# Design review: a nanobody against ClpS

## The starting design and its site

The starting design was a nanobody (VHH) against the ATP-dependent Clp protease adapter protein ClpS from Actinomycetes. Nothing was assayed, and all structures and effects on binding were computed predictions.

Target sequence: MACMTAPSPSPTEHVSPDTDEVTDPDTPWQAVVWNDPVNLMSYVTYVLQKIFNYPEPKATALMLDVHHKGKAAVSSGDKDTVEGHVAQLHTAGLWATMQRC

Starting nanobody: EVQLVESGGGLVQPGGSLRLSCAASGFTIENSFMSWVRQAPGKGLEWIGRILVFDFTLYNPSLKSLVTISRDNSKNTLYLQMNSLRAEDTATYYCAKDINRAHDSGDYLADIEYWGQGTTVTVSS

This is the structural model for those sequences.
Amino acid sequence: MACMTAPSPSPTEHVSPDTDEVTDPDTPWQAVVWNDPVNLMSYVTYVLQKIFNYPEPKATALMLDVHHKGKAAVSSGDKDTVEGHVAQLHTAGLWATMQRC
Amino acid sequence: EVQLVESGGGLVQPGGSLRLSCAASGFTIENSFMSWVRQAPGKGLEWIGRILVFDFTLYNPSLKSLVTISRDNSKNTLYLQMNSLRAEDTATYYCAKDINRAHDSGDYLADIEYWGQGTTVTVSS
């Protein structure tokens, strides 16, 4: 349903009032990695660590979501940032798209 | 134009070691999936292994104790280090550029877009 960056909404407002939110602060973009039936699970974990500097437990959890749930939102941010993430994922040979939330 | 030129083949005695090189042009090997493949006389193609982005490597399980794949991105050159060579390792060795699609279907030869010319290794006393 919703492309939530947090599990539940928080009433906390933005910490900084400036350029942190470029064009659409209510609907951030997400990079979504899709399960390719032949994906190599250890490589997917490795790529997530390398591109996003995630600790291994976080990268593993996302990889397991890709494998068991068919997809995972692996990052979020403004459009330009997420476009860059999708390009890096494609270069690494993973099936990835982007979506608004 | 994509080109792959292997070198370093030749005659080596059993138990010896050899390093093969593959000079690539027309693309950047750092962002590419690359494979080594060999063909022994009278036999089919045998995939040796591949190197993925961020230097993640995969090997044919039957060969992984004998080989190491590496690359030097500043020279756009791929390497195959072979150790403890045996007569059955006599073959033509090919460098290959693969499609950038990470999968483990077991049919790695089907991923190959471009082949080098090959370099011949003969293991004989």
């Amino acid at each position: 349903m919703a492309c939530m960056t947090a599990p539940s909404p928080s009433p906390t407002e933005h910490v900084s009032p400036d350029t942190d939110e470029v064009t659409d602060p209510d609907t951030p973009w997400q990079a979504v990695v899709w399960n390719d039936p032949v994906n190599l699970m250890s490589y997917v974990t490795y790529v997530l660590q390398k591109i996003f500097n995630y600790p291994e437990p976080k990268a593993t959890a996302l990889m397991l979501d890709v494998h068991h749930k068919g997809k995972a939102a692996v990052s979020s941010g403004d459009k330009d940032t997420v476009e860059g993430h999708v390009a890096q994922l494609h270069t690494a040979g993973l099936w990835a798209t982007m979506q608004r939330c | 134009e994509v080109q792959l030129v292997e070198s370093g083949g030749g005659l080596v005695q059993p138990g010896g070691s050899l390093r093969l090189s593959c000079a690539a042009s027309g693309f950047t090997i750092e962002n590419s999936f690359m494979s080594w493949v060999r063909q022994a006389p009278g036999k089919g193609l045998e995939w040796i292994g591949r190197i993925l982005v961020f230097d993640f490597t995969l090997y044919n399980p039957s060969l992984k104790s004998l080989v190491t794949i590496s690359r030097d991105n500043s020279k756009n050159t791929l390497y195959l280090q072979m150790n403890s060579l045996r007569a059955e390792d006599t073959a033509t060795y090919y460098c290959a550029k693969d499609i950038n699609r990470a999968h483990d279907s077991g049919d790695y030869l089907a991923d190959i877009e471009y082949w080098g010319q090959g370099t011949t290794v003969t293991v004989s006393s």

Residues are numbered sequentially along each chain, not by an antibody scheme. The nanobody sat across a helical patch of the target and its neighbouring loops. From CDR1 and CDR2, F33, L52 and F56 gathered around target Y43, F54 lay against target Y46, K50 and I51, and N31 and V53 reached target T91 and A92, respectively. CDR3 made hydrogen bonds to the target's backbone at V38, T91 and G93. Each round mutated the best design so far and was judged against it.

## The helical patch and its rim

Round 1 combined N to L at position 31 with F to L at position 56. N31 had touched target T91, and F56 had covered target S42, Y43 and Y46. The result was a large predicted loss, and the starting design stayed. The mutant could not be placed reliably on the target, so its contacts were unknown. Losing a broad ring from the helix may have mattered, but neither mutation was tried alone.

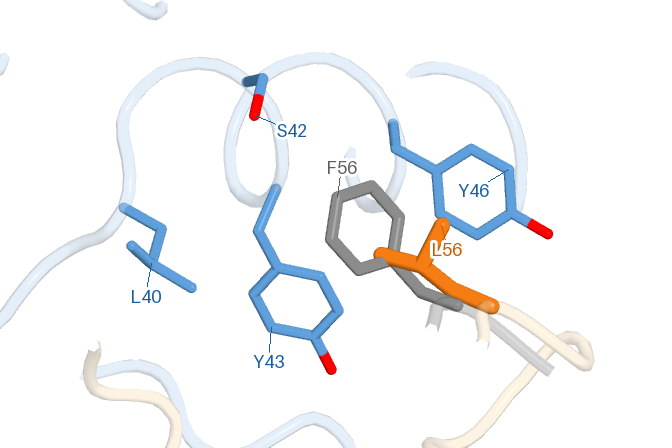
F to L at position 56, with the old side chain gray, the new one orange, and target L40, S42, Y43 and Y46 blue. Dashes in these pictures mark polar contacts in a single prediction; only those that persist from model to model count as bonds in the text.

Round 2 changed R to S at position 101 in CDR3, where arginine had only grazed target D36 and G93. The predicted effect was neutral, and arginine was retained. Serine kept a marginal contact with G93, and the result suggested that the long, charged side chain had contributed little.

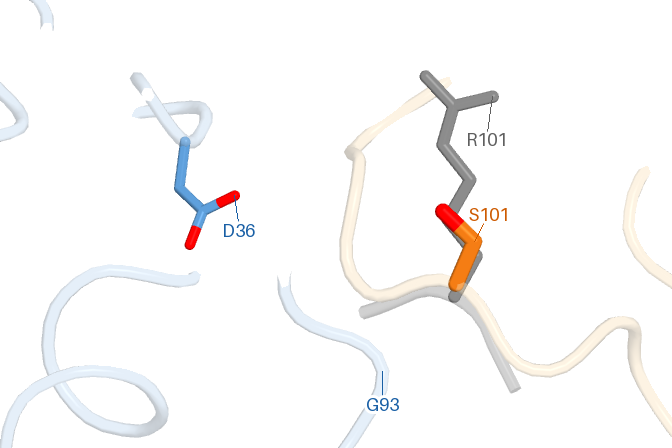
R to S at position 101, beside target D36 and G93.

Round 3 paired F to L at position 54 with N to L at position 100. F54 had rested on target Y46, K50 and I51, while N100 had hydrogen-bonded to the backbone of target T91. The pair ranked lower and was dropped. L54 kept its backbone bond to target Y46 but now leaned on V47 and K50, and L100, whose side chain cannot hydrogen-bond, touched target G93. Binder R101 gained target V38, while F33 lost target A92 and A102 lost its bond to G93. Either mutation could have caused the loss.

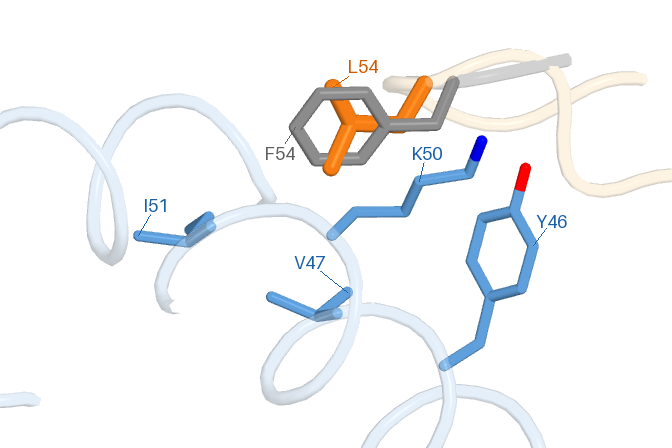
F to L at position 54, with target Y46, V47, K50 and I51.

## Target Y43 and the loop from V38 to L40

Round 4 changed A to P at position 102. Alanine had touched target Y43 and shared a backbone hydrogen bond with target G93. This gave a predicted gain, and proline was carried forward. It nestled against target N39, Y43 and G93, and its backbone bonded to L40 instead. Proline has no amide hydrogen to donate, but its ring probably filled this space better and may have stiffened CDR3.

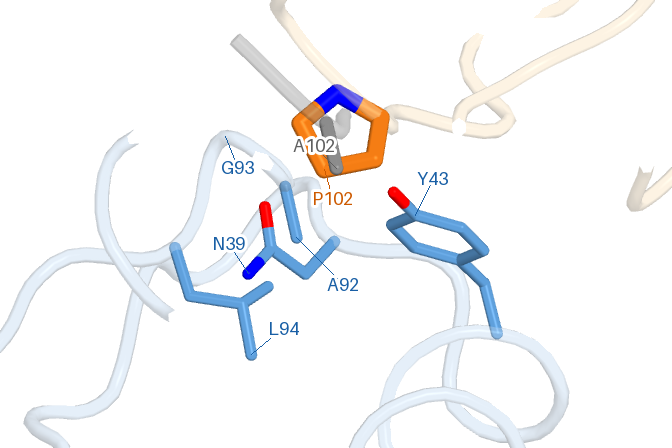
A to P at position 102, among target N39, Y43, A92, G93 and L94.

Round 5 tried L to M at position 52 in CDR2, where leucine had lain against target Y43. The mutant ranked higher and became the best design so far. Methionine touched the same tyrosine, and binder F56 picked up target L40. A flexible, unbranched chain with a polarizable sulfur may have fitted the aromatic ring more closely.

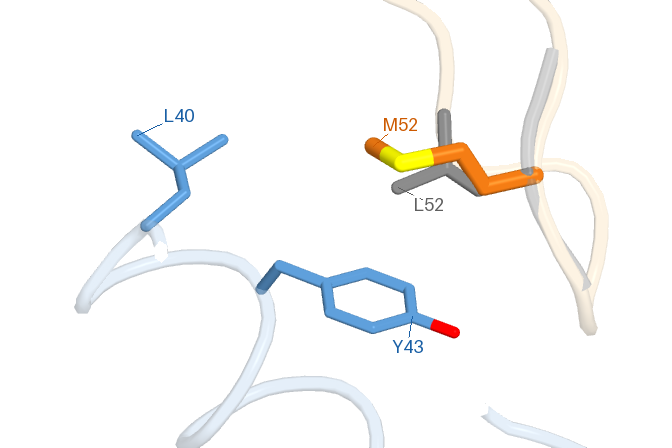
L to M at position 52, near target L40 and Y43.

Round 6 changed D to I at position 104 in CDR3. By this stage aspartate rested on target L40 without its original backbone bond to V38. The predicted effect was strongly negative, so aspartate stayed. Isoleucine restored that bond and contacted target V38, N39 and L40, which did not explain the loss. A bulky, branched side chain may have been awkward for this loop to accommodate.

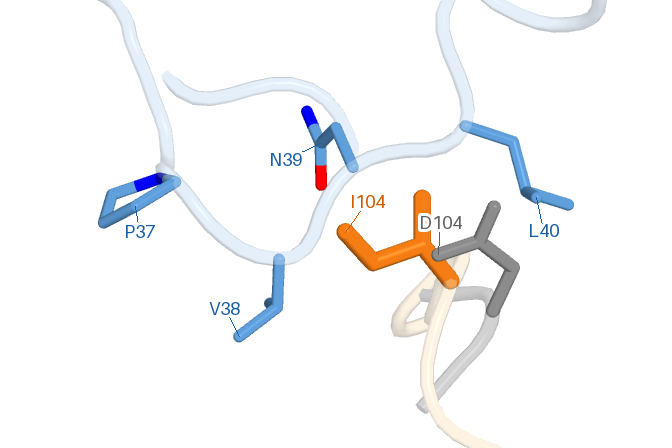
D to I at position 104, along target P37, V38, N39 and L40.

Round 7 combined V to I at position 53 with D to G at position 104. Valine was then touching target T91 and A92, and aspartate target L40. A predicted gain followed, and both mutations were kept. I53 had the same partners as valine, while G104 gave up L40 and formed the backbone bond to target V38. Binder F56 also lost L40. Isoleucine may have filled its site more fully, or glycine may have let the loop relax, but their contributions were not separated.

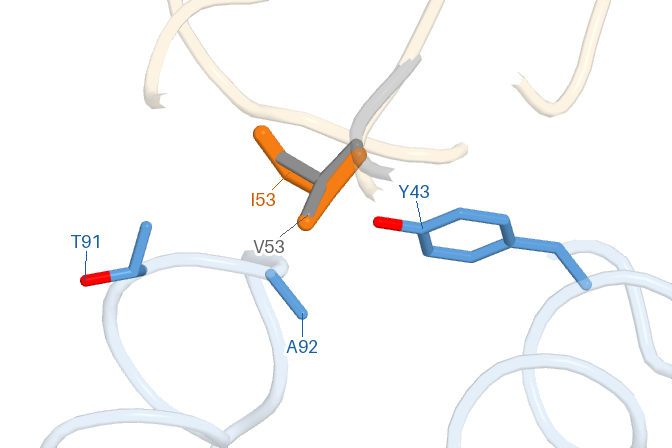
V to I at position 53, with target Y43, T91 and A92.

## The helix face at Y46 and the CDR3 contacts

Round 8 changed F to I at position 54, whose ring had spanned target Y46, K50 and I51. The design ranked far lower and was set aside. Isoleucine held the backbone bond and the contacts with Y46 and K50, but no longer reached I51. Hydrophobic character alone seemed insufficient without the length and flat face of a ring.

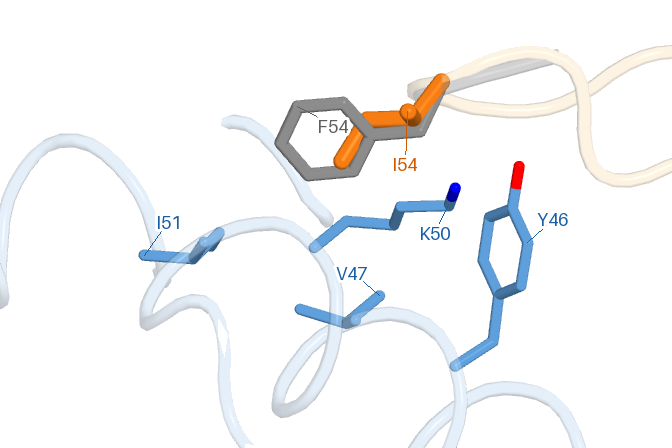
F to I at position 54, against target Y46, V47, K50 and I51.

Round 9 tried G to Y at position 104, where glycine had met target V38 through a backbone hydrogen bond. The outcome was a predicted loss, and glycine remained. Tyrosine preserved the bond and added contact with target V38 and L40, and binder F56 regained L40. As with isoleucine, extra contact did not help, hinting that loop shape mattered more here than covered surface.

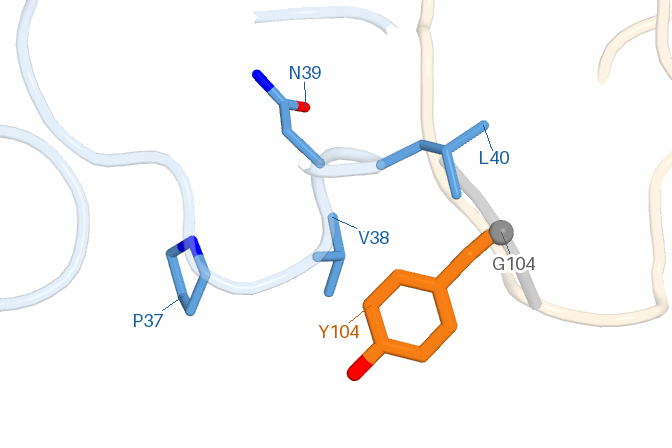
G to Y at position 104, beside target P37, V38, N39 and L40.

Round 10 joined L to Y at position 58 with H to W at position 103. Leucine had touched target L40, and histidine target V38. Together they had a negative predicted effect, and neither was adopted. Each larger residue kept its predecessor's partner, and binder F56 again reached L40. The contacts offered no clear cause, although the added bulk had found no new partners of its own.

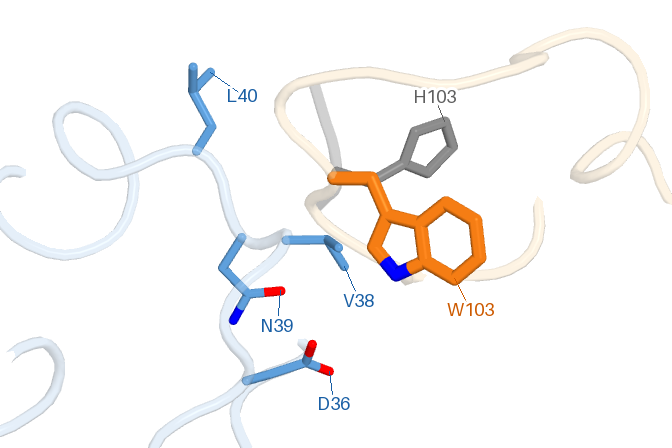
H to W at position 103, near target D36, V38, N39 and L40.

Round 11 changed F to Y at position 54, the ring lying on target Y46, K50 and I51. The ranking was essentially unchanged, and phenylalanine stayed. Tyrosine reproduced those contacts and the backbone bond to Y46, while binder F56 gained target L40. The shared ring appeared to do the work, with the hydroxyl merely tolerated.

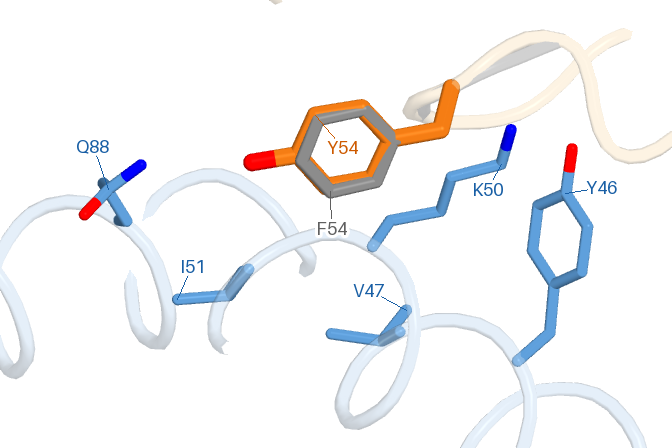
F to Y at position 54, with target Y46, V47, K50, I51 and Q88.

Round 12 tried P to L at position 102. Proline had fitted against target N39, Y43 and G93 and bonded to the backbone of L40. The predicted loss was large, and proline was retained. Leucine touched target Y43 and L94 but gave up N39, G93 and the hydrogen bond. A longer, freer side chain probably could not hold CDR3 in the same place against the target loops.

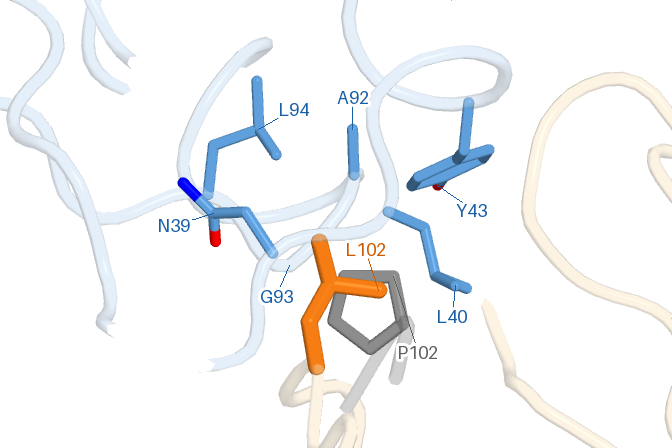
P to L at position 102, among target N39, L40, Y43, G93 and L94.

Round 13 changed H to S at position 103, where histidine had leaned on target V38. There was no appreciable predicted gain or loss, and histidine was kept. Serine only brushed target V38 and L40, and binder F56 made contact with L40. The histidine ring therefore looked dispensable.

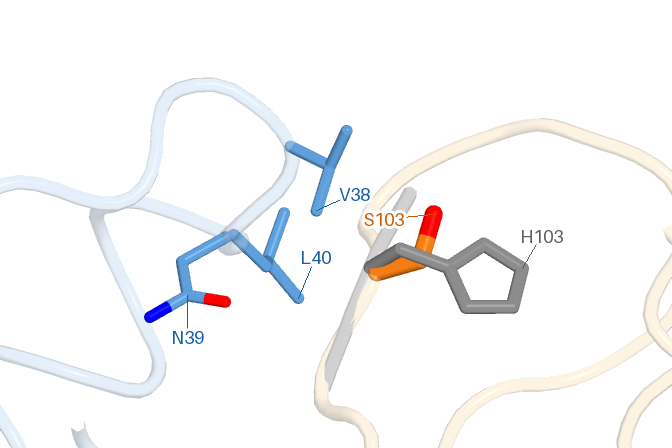
H to S at position 103, beside target V38, N39 and L40.

Round 14 tried F to N at position 54, replacing the ring that contacted target Y46, K50 and I51. This mutant ranked far lower and was discarded. Asparagine kept Y46, K50 and the backbone bond but lost I51, as leucine and isoleucine had. A short polar amide was probably a poor match for this largely nonpolar surface.

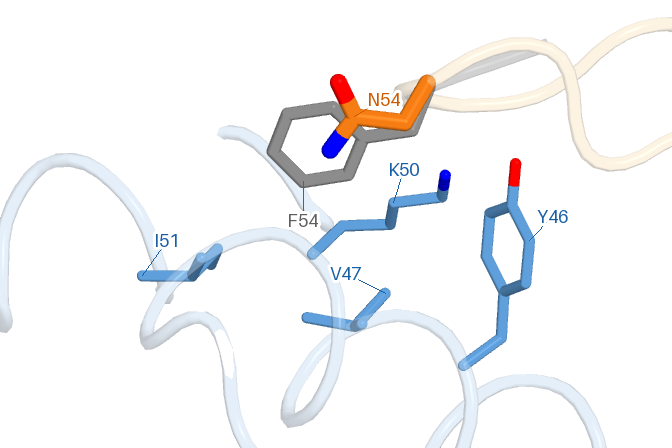
F to N at position 54, against target Y46, V47, K50 and I51.

Round 15 combined P to A at position 102 with H to Y at position 103. Proline had engaged target N39, L40, Y43 and G93, and histidine target V38. The predicted effect was negative, and the pair was dropped. Alanine returned to its Y43 contact and G93 backbone bond, while tyrosine lay against target D36, G93, L94 and W95. Binder G104 switched its bond from target V38 to D36, and N31 lost target T91. The result fitted the earlier preference for proline, though tyrosine may have shared in rearranging the loop.

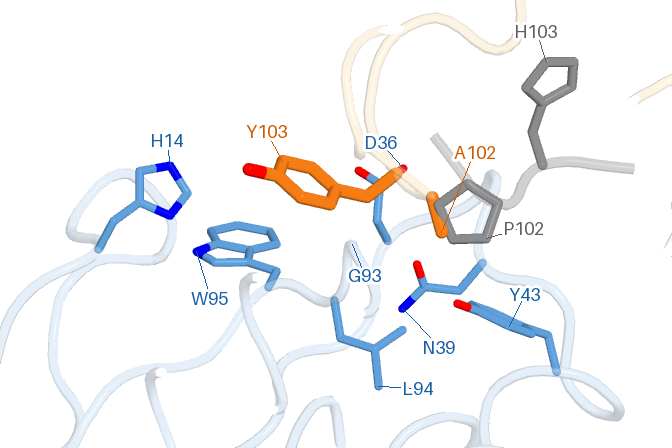
P to A at position 102 and H to Y at position 103, with target D36, N39, Y43, G93, L94 and W95.

## CDR2 against target S42 and Y43

Round 16 changed F to Y at position 56, where phenylalanine had covered target S42, Y43 and Y46. The design ranked about level with the best so far, which kept phenylalanine. Tyrosine maintained those contacts and added a hydrogen bond to S42. That bond may only have repaid the cost of taking the hydroxyl groups away from water.

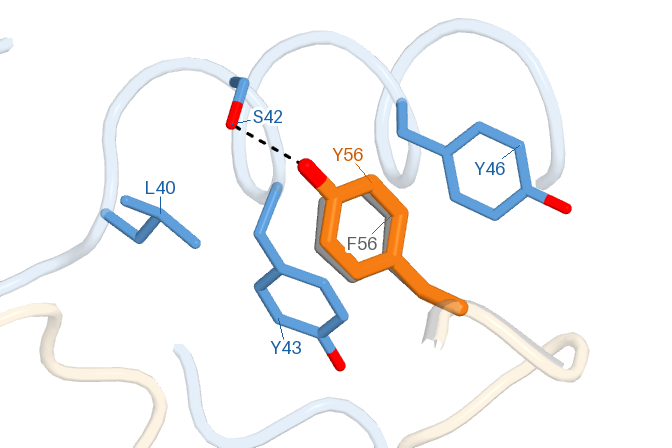
F to Y at position 56, near target L40, S42, Y43 and Y46.

Round 17 tried M to L at position 52, restoring the starting residue where methionine had touched target Y43. It produced a large predicted loss, so methionine stayed. Leucine still touched Y43, and the contacts did not account for the drop. The direction agreed with round 5, supporting the idea that side-chain shape mattered here.

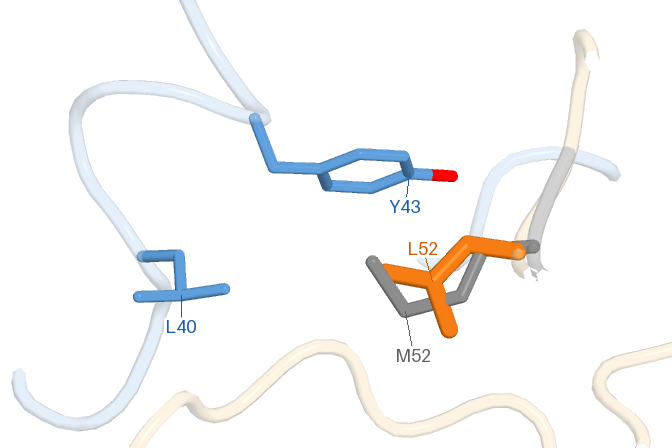
M to L at position 52, beside target L40 and Y43.

Round 18 paired F to I at position 56 with N to R at position 100. F56 had rested on target S42, Y43 and Y46, and N100 had bonded to the backbone of target T91. The predicted effect was strongly negative, and neither mutation was kept. Isoleucine lost S42, while arginine retained the bond and spread over target T91, A92 and G93. Binder F33 lost target Y43, and the backbone bonds from F54 to target Y46 and from G104 to target V38 disappeared. Such scattered losses suggested that the nanobody had shifted, through either mutation or both.

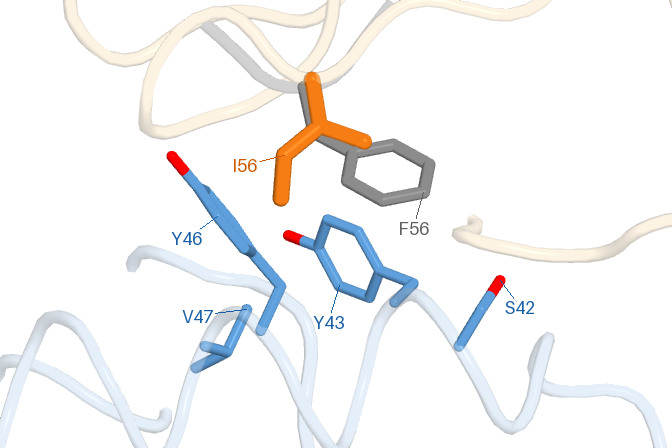
F to I at position 56, with target S42, Y43, Y46 and V47.

## The whole interface

The best design overall came from round 7. It carried L to M at position 52, V to I at position 53, A to P at position 102 and D to G at position 104. It ranked far higher than the start, and its interface was predicted with confidence.

Final nanobody: EVQLVESGGGLVQPGGSLRLSCAASGFTIENSFMSWVRQAPGKGLEWIGRIMIFDFTLYNPSLKSLVTISRDNSKNTLYLQMNSLRAEDTATYYCAKDINRPHGSGDYLADIEYWGQGTTVTVSS

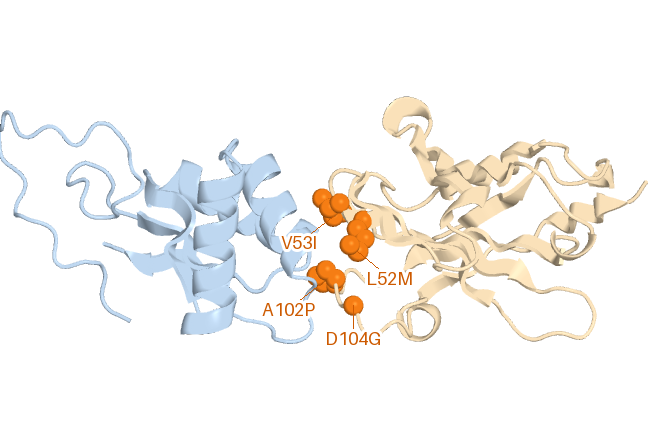
The final complex, with the target pale blue, the nanobody pale orange and the side chains that differ from the start as orange spheres.

The predictions favored a binder that fitted closely around target Y43, with methionine at position 52 and proline at 102. They also favored phenylalanine or tyrosine at 54, reaching from target Y46 to I51. Either ring served at 56, where aliphatic replacements lost ground, though only in paired mutations. N31, L58 and N100 were likewise changed only in pairs and F33 never, leaving their individual importance open.

Isoleucine at 53 and glycine at 104 were favored together, while positions 101 and 103 each tolerated serine. The predictions argued against leucine at 52 or 102, nonaromatic residues at 54, and bulky side chains at 104, even when these touched more of the target.